Interviewer: The starting design is an 89-residue minibinder against bacterial small ribosomal subunit protein uS5.

Target: MKYQKTEKKEFEEKVIEISRISRTVKGGRRIRFRALVVIGNRNGKAGYGVAKSTEVVDAISKAINQAKKKMLTIQLNEHKSISREIKVKYASAQVILKPATTGTSLVAGGPVRSVVEAFGINNIISKNIGSANKINIVKAVFLALKRLS

Starting design: DEEEEEEESEFERLVIEIFELIIEYLKNKDYSLVEFLKKVAKVLRGIDPDVLESFMEFLDAKVDQVNSKARELIDLVMMIAEEVAEKKQ

Predicted structure:
């Protein structure tokens, strides 16, 4: 039996959102897909990407490549959490992150959970205020984590 | 005697092939998501539009019966199937 050689995957990939976008141009409508992805090693390193394409798979591929170019590395504490509470606003999205030590992993707003999981953060409490825009929420979480690193 | 010979339908072959791809992806932690999705898209492009529509209905009924990892993959497969179906019009 022959394997195709599969190199070890450095980052786990998660698609947070695929949106169908209609753009009106001369001659009609053009349909594009926008992919929001997060990738991470579950050990303090993650990135996100946003890309558009006329094909879903291509949009995802482009977003993953963007994420690989803009990786953030953070230092996790002994409880696999952040060092202190932080509040960040990005556009109209406001995210509050609080460290926790045990039995707590509730992450409000889905997108926050996807990001913290990609970093390998197990014990964190989050609260989203304002916008439910997933892209802005992800940007806010990354900005918060960057300020703590 | 006019007994009909049982024949595996295009739908049955599609279900088996796609779920084998899903299982292969889930079993191999190093398998690229993009490579998996490209294989799915290739399979779906070869499928008759009426069968493809039946397949999407089947996936929609299945999505609530599987774990969260499989659900994520099934959602992506459905989106690709919708894209392929629209392009065949």

How does it sit?

Designer: Every structure and binding effect here is computed, with nothing made or measured. The binder's loop at positions 29 to 31 hydrogen-bonds to target Lys9. Its second helix rests on the target's Glu13, Val57 and Ser61. Its fourth helix covers the target's nonpolar Val15, Ile18, Phe33, Val56 and Val57, flanked by salt bridges to Lys14 and Arg20.

Interviewer: What does Asp48Asn + Val77Ser + Met79Ile do to the binder? Of these, only Met79 has a steady contact, with target Ile18.

Designer: It is predicted to boost binding and becomes the running best. Ile79 reaches target Val56 as well as Ile18, while the other two remain off the interface. The branched side chain may fit this nonpolar patch better, though the credit is shared.

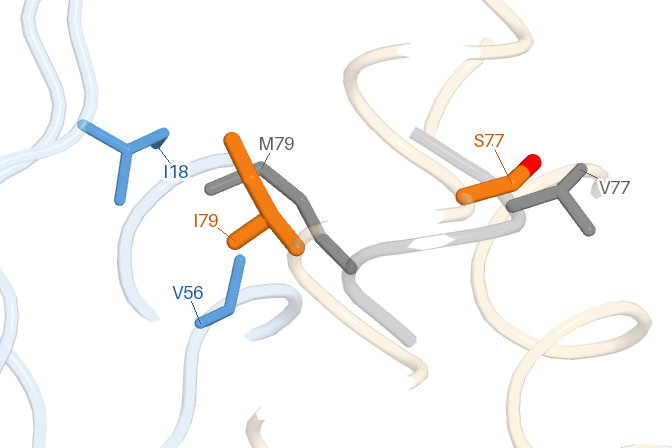
Met79Ile and Val77Ser are shown with target Ile18 and Val56, with old side chains gray, new ones orange and target residues blue. Dashes in these pictures mark polar contacts in a single prediction; a bond that most other predictions lack is treated as absent in the text.

Interviewer: And Leu33Met + Glu86Gln? Leu33 lies against target Glu13, and Glu86 forms the salt bridge to Arg20.

Designer: Predicted affinity is lower. Met33 adds a backbone hydrogen bond to Glu13, but Gln86 offers Arg20 only a neutral hydrogen bond. Losing the charge pair probably outweighs any gain.

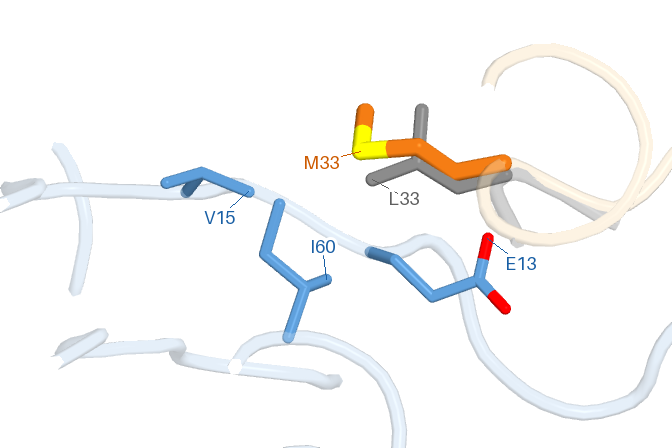
Leu33Met is shown with target Glu13, Val15 and Ile60.

Interviewer: Take Glu83Asp + Glu86Ile + Gln89Met. Glu83 touches target Phe33 and Val56 and hydrogen-bonds to Val56's backbone. Glu86 pairs with Arg20, and Gln89 is free.

Designer: This is expected to hurt badly. Asp83 keeps only Phe33, apparently too short to reach Val56. Ile86 just grazes Arg20, and Met89 stays free. A new hydrogen bond from binder Lys87 to the backbone of target Thr54 does not compensate.

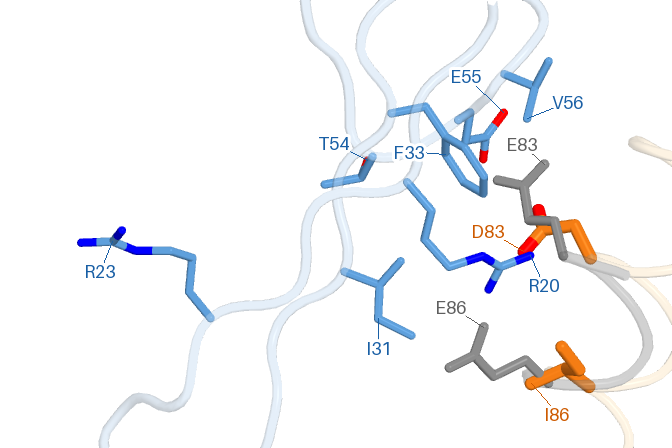
Glu83Asp and Glu86Ile are shown with target Arg20, Phe33 and Val56.

Interviewer: What about Lys29Pro + Glu72Trp? In the running best, Lys29 only brushes target Lys9, and Glu72 lies against Lys14 in a salt bridge.

Designer: The pair is computed to be favorable and is carried forward. Pro29 makes a backbone hydrogen bond to Lys9, perhaps by stiffening the loop. Trp72 covers target Lys14 and Val15, so its broad ring may more than replace the salt bridge.

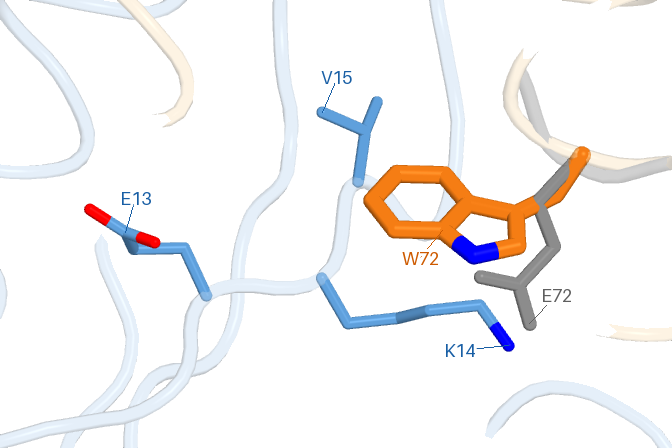
Glu72Trp is shown with target Glu13, Lys14 and Val15.

Interviewer: How does Val34Asp + Ile79Val fare? Val34 sits on target Ser61, and Ile79 on Ile18 and Val56.

Designer: Predicted affinity is much lower, and no reliable binding arrangement emerges. Burying aspartate's charge could be costly, as could shrinking the side chain at 79.

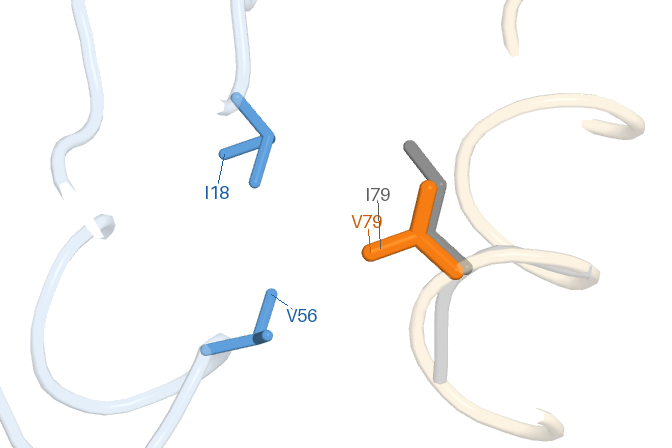
Ile79Val is shown with target Ile18 and Val56.

Interviewer: And Leu37Val + Ile79Leu? Leu37 now touches target Val57 and Ile60, while Ile79 covers Ile18 and Val56.

Designer: They are predicted to diminish binding sharply, leaving the binder's placement uncertain. Both stay nonpolar, which suggests that reach or shape matters too: valine is shorter, and leucine branches farther out than isoleucine.

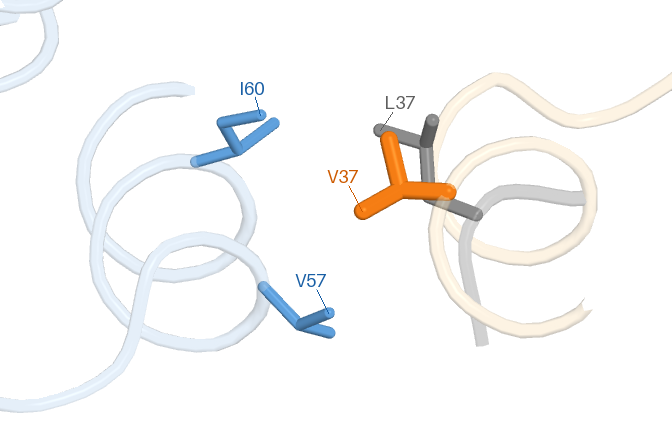
Leu37Val is shown with target Val57 and Ile60.

Interviewer: Consider Ser32Asp + Ile79Thr + Lys87Phe. Ser32 skims target Glu13, Ile79 covers the same patch, and Lys87 now bonds to Thr54's backbone.

Designer: The design is computed to be unfavorable. Thr79 keeps Ile18 and Val56, though it is more polar. Asp32 brings negative charge near Glu13, and Phe87 loses the hydrogen bond. Any of these could contribute.

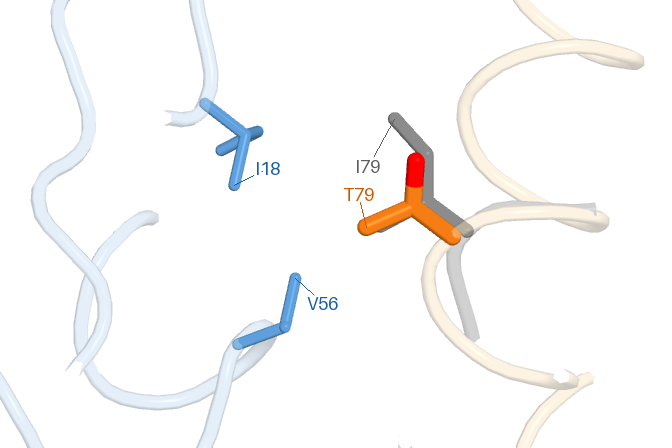
Ile79Thr is shown with target Ile18 and Val56.

Interviewer: What happens with Ile79Arg + Glu83Met? Both original residues touch target Val56, with Ile79 also on Ile18 and Glu83 on Phe33.

Designer: Predicted affinity falls steeply, and the model cannot place the binder with confidence. Arginine would bring charge to a nonpolar patch, and methionine cannot reproduce glutamate's hydrogen bond.

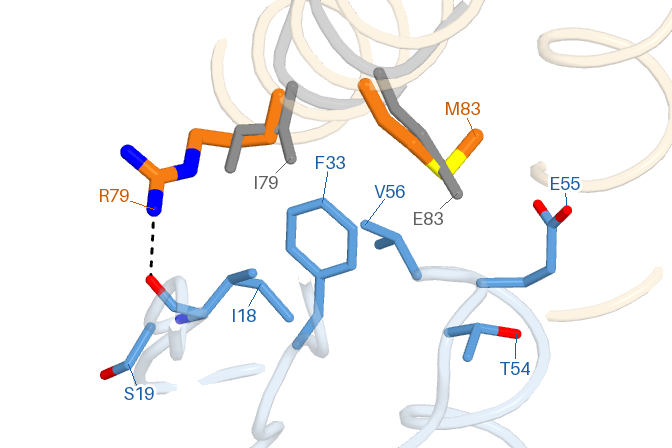
Ile79Arg and Glu83Met are shown with target Ile18, Phe33 and Val56.

Interviewer: And Leu26Val + Trp72Arg? Leu26 has no lasting target contact, and Trp72 covers target Lys14 and Val15.

Designer: This is predicted to be very harmful. Arg72 still touches Lys14 but loses Val15, and the neighboring positive charges probably repel. Val26 stays off the target, though it could affect the fold.

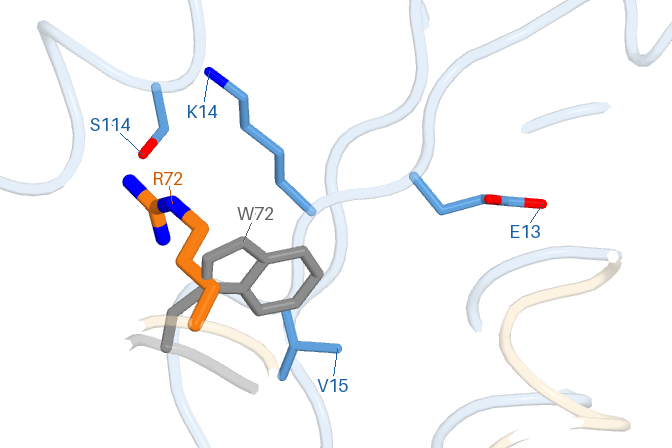
Trp72Arg is shown with target Glu13, Lys14 and Val15.

Interviewer: What about Ile47Gln + Ile74Met? Neither isoleucine steadily touches the target.

Designer: The pair is expected to hurt greatly, and yields no dependable complex. The contacts do not explain it; these isoleucines may support the binder's own fold.

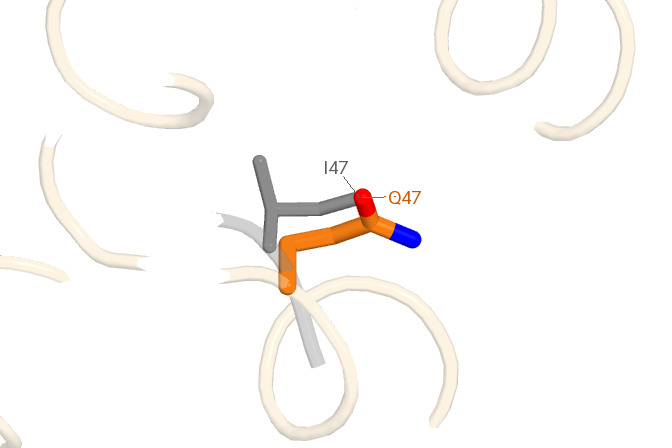
Ile47Gln is overlaid on the earlier design's pose, with no target residue close enough to draw.

Interviewer: How about Tyr25Ile + Asn28Tyr? Tyr25 lightly touches target Lys9 and Glu13, and Asn28 grazes Thr6.

Designer: Predicted affinity is far lower. Tyr28 finds target Tyr3, while Ile25 loses contact. Such small contact changes hardly explain the drop, though Tyr25 might brace the adjacent loop.

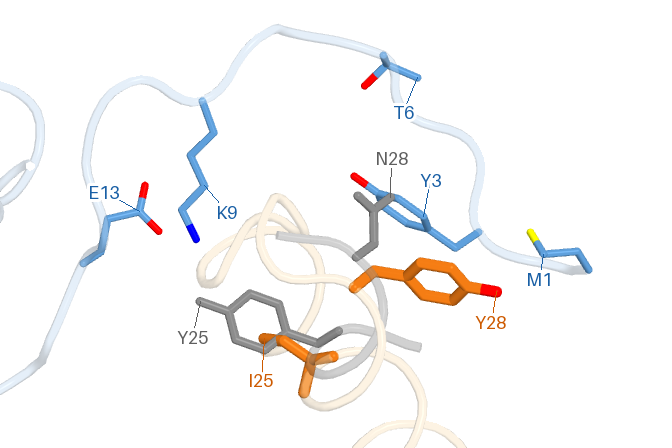
Tyr25Ile and Asn28Tyr are shown with target Tyr3, Thr6, Lys9 and Glu13.

Interviewer: Take Pro29Trp + Asp30Trp + Tyr31Trp. All three original residues hydrogen-bond to target Lys9, and Asp30 also leans on Lys8.

Designer: These substitutions are computed to be strongly unfavorable, with no trustworthy placement. A run of bulky rings probably distorts the loop that aligns those hydrogen bonds.

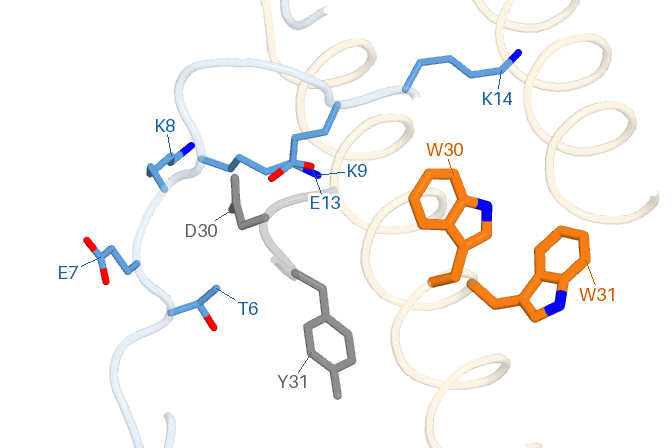
Asp30Trp and Tyr31Trp are overlaid on the earlier design's pose, near target Lys8 and Lys9.

Interviewer: And Tyr25Phe + Ile79Met? Tyr25 brushes target Lys9 and Glu13, while Ile79 spans Ile18 and Val56.

Designer: That is predicted to diminish binding greatly. Phe25 loses the light contacts, and Met79 holds only Ile18, although binder Ile80 picks up Val56. This fits a preference for isoleucine at 79, but the missing tyrosine hydroxyl may also matter.

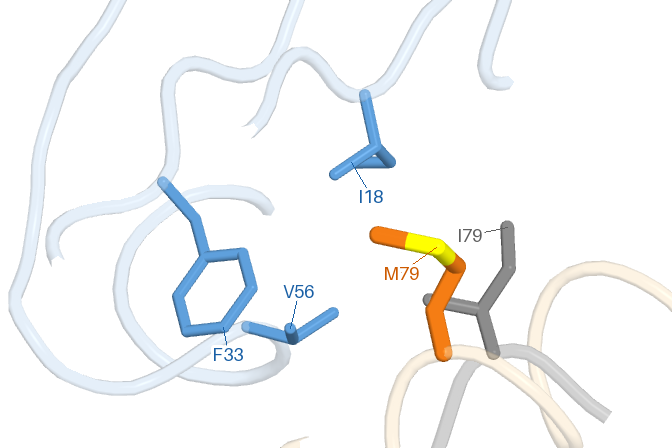
Ile79Met is shown with target Ile18, Phe33 and Val56.

Interviewer: What does Tyr31Trp + Glu83Tyr do? Tyr31's backbone bonds to target Lys9, and Glu83 sits against Phe33 and Val56.

Designer: It is expected to hurt severely, and the docking becomes uncertain. Tyrosine probably cannot copy Glu83's hydrogen bond to the Val56 backbone, and tryptophan may crowd the loop.

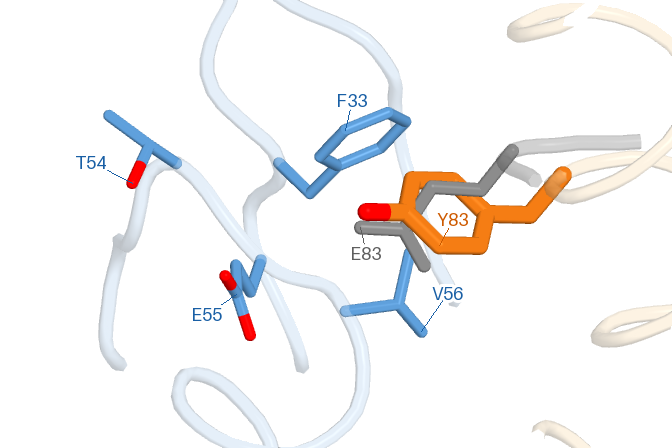
Glu83Tyr is shown with target Phe33, Glu55 and Val56.

Interviewer: And Leu37Trp + Glu83Ser? Leu37 rests on target Val57 and Ile60, and Glu83 on Phe33 and Val56.

Designer: Predicted affinity drops a long way, without a credible bound arrangement. Tryptophan may overfill leucine's space, while serine is probably too short to replace glutamate.

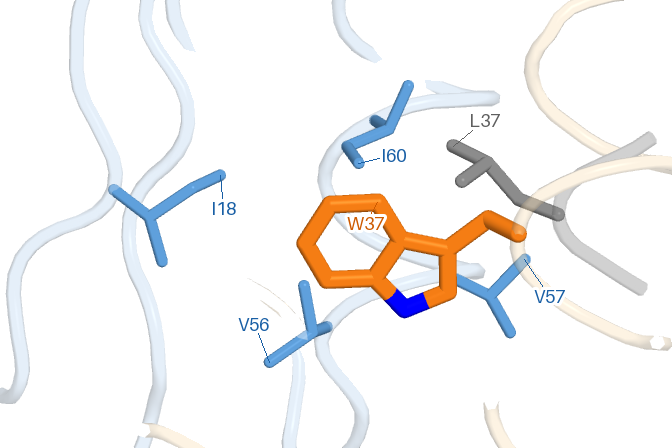
Leu37Trp is shown with target Val56, Val57 and Ile60.

Interviewer: Consider Val34Tyr + Ile80Trp + Glu83Phe. Val34 touches target Ser61, Ile80 touches Val57, and Glu83 bonds to Val56's backbone.

Designer: The design is predicted to be highly harmful, and no convincing complex forms. The large rings may push the helices off the target, and phenylalanine's side chain cannot supply that hydrogen bond.

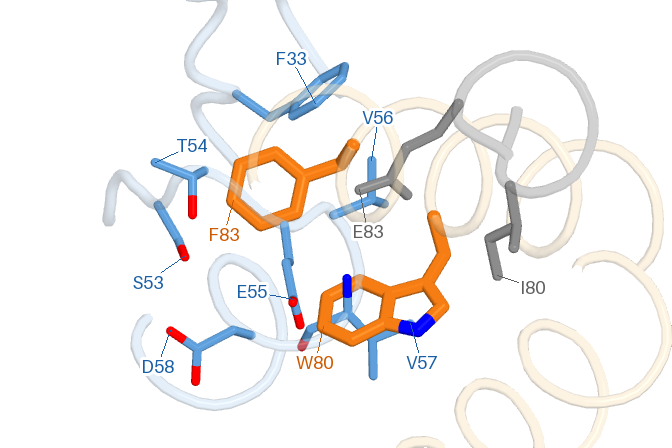
Ile80Trp and Glu83Phe are overlaid on the earlier design's pose, near target Phe33, Val56 and Val57.

Interviewer: What about Ala41Val + Met78Ile? Neither original residue has a steady target contact.

Designer: They are expected to help, and become the running best. Val41 just reaches target Val57, and Ile78 stays off the interface. Binder Leu33 gains a backbone hydrogen bond to target Glu13, and binder Leu76 gains target Ile60, while binder Ile80 loses Val57. Altered internal packing may reseat the helices.

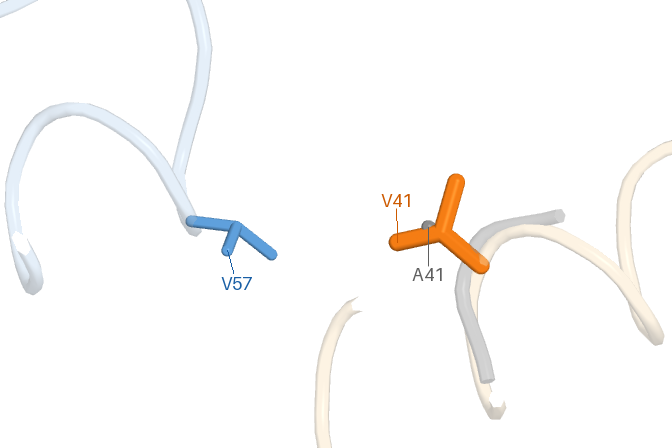
Ala41Val is shown with target Val57.

Interviewer: Which design is best overall?

Designer: That one, combining Lys29Pro + Ala41Val + Asp48Asn + Glu72Trp + Val77Ser + Met78Ile + Met79Ile. Its predicted affinity is far higher than the starting design's, and its interface is modelled with confidence.

Final design: DEEEEEEESEFERLVIEIFELIIEYLKNPDYSLVEFLKKVVKVLRGINPDVLESFMEFLDAKVDQVNSKARWLIDLSIIIAEEVAEKKQ

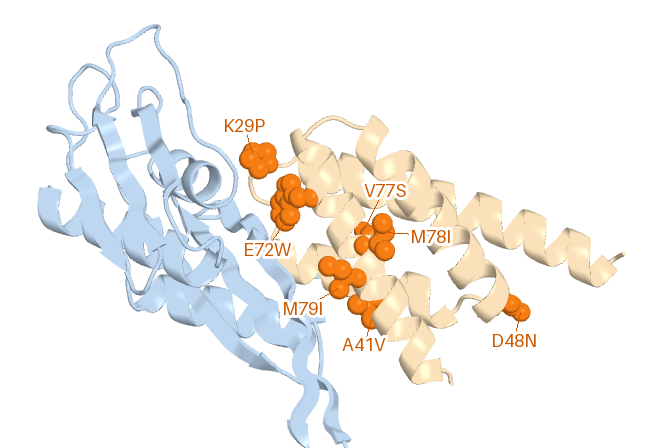
The final complex shows the target in pale blue and the binder in pale orange, with side chains that differ from the start as orange spheres.

Interviewer: So what does this target want from a binder?

Designer: The predictions favor a closely fitted nonpolar center: binder Ile79 on target Ile18 and Val56, Leu37 on Val57 and Ile60, Leu76 on Val15 and Ile60, and a compact Val34 on Ser61. A broad aromatic ring suits binder position 72, over target Lys14 and Val15.

Around that center, they favor polar anchors: binder Glu83 reaching the backbone of target Val56, Glu86 pairing with Arg20, and Lys87 bonding to Thr54's backbone. The binder's Pro29, Asp30 and Tyr31 hold target Lys9, and its Leu33 holds Glu13.

Substitutions always come in groups here, so single preferences remain inferences. Still, the predictions argue against replacing binder Glu83 or Tyr25, putting like charges beside target Glu13 or Lys14, and adding charge or bulky rings to the center or extra bulk to the loop. Even nonpolar residues away from the target call for care, since they may hold the interface in shape.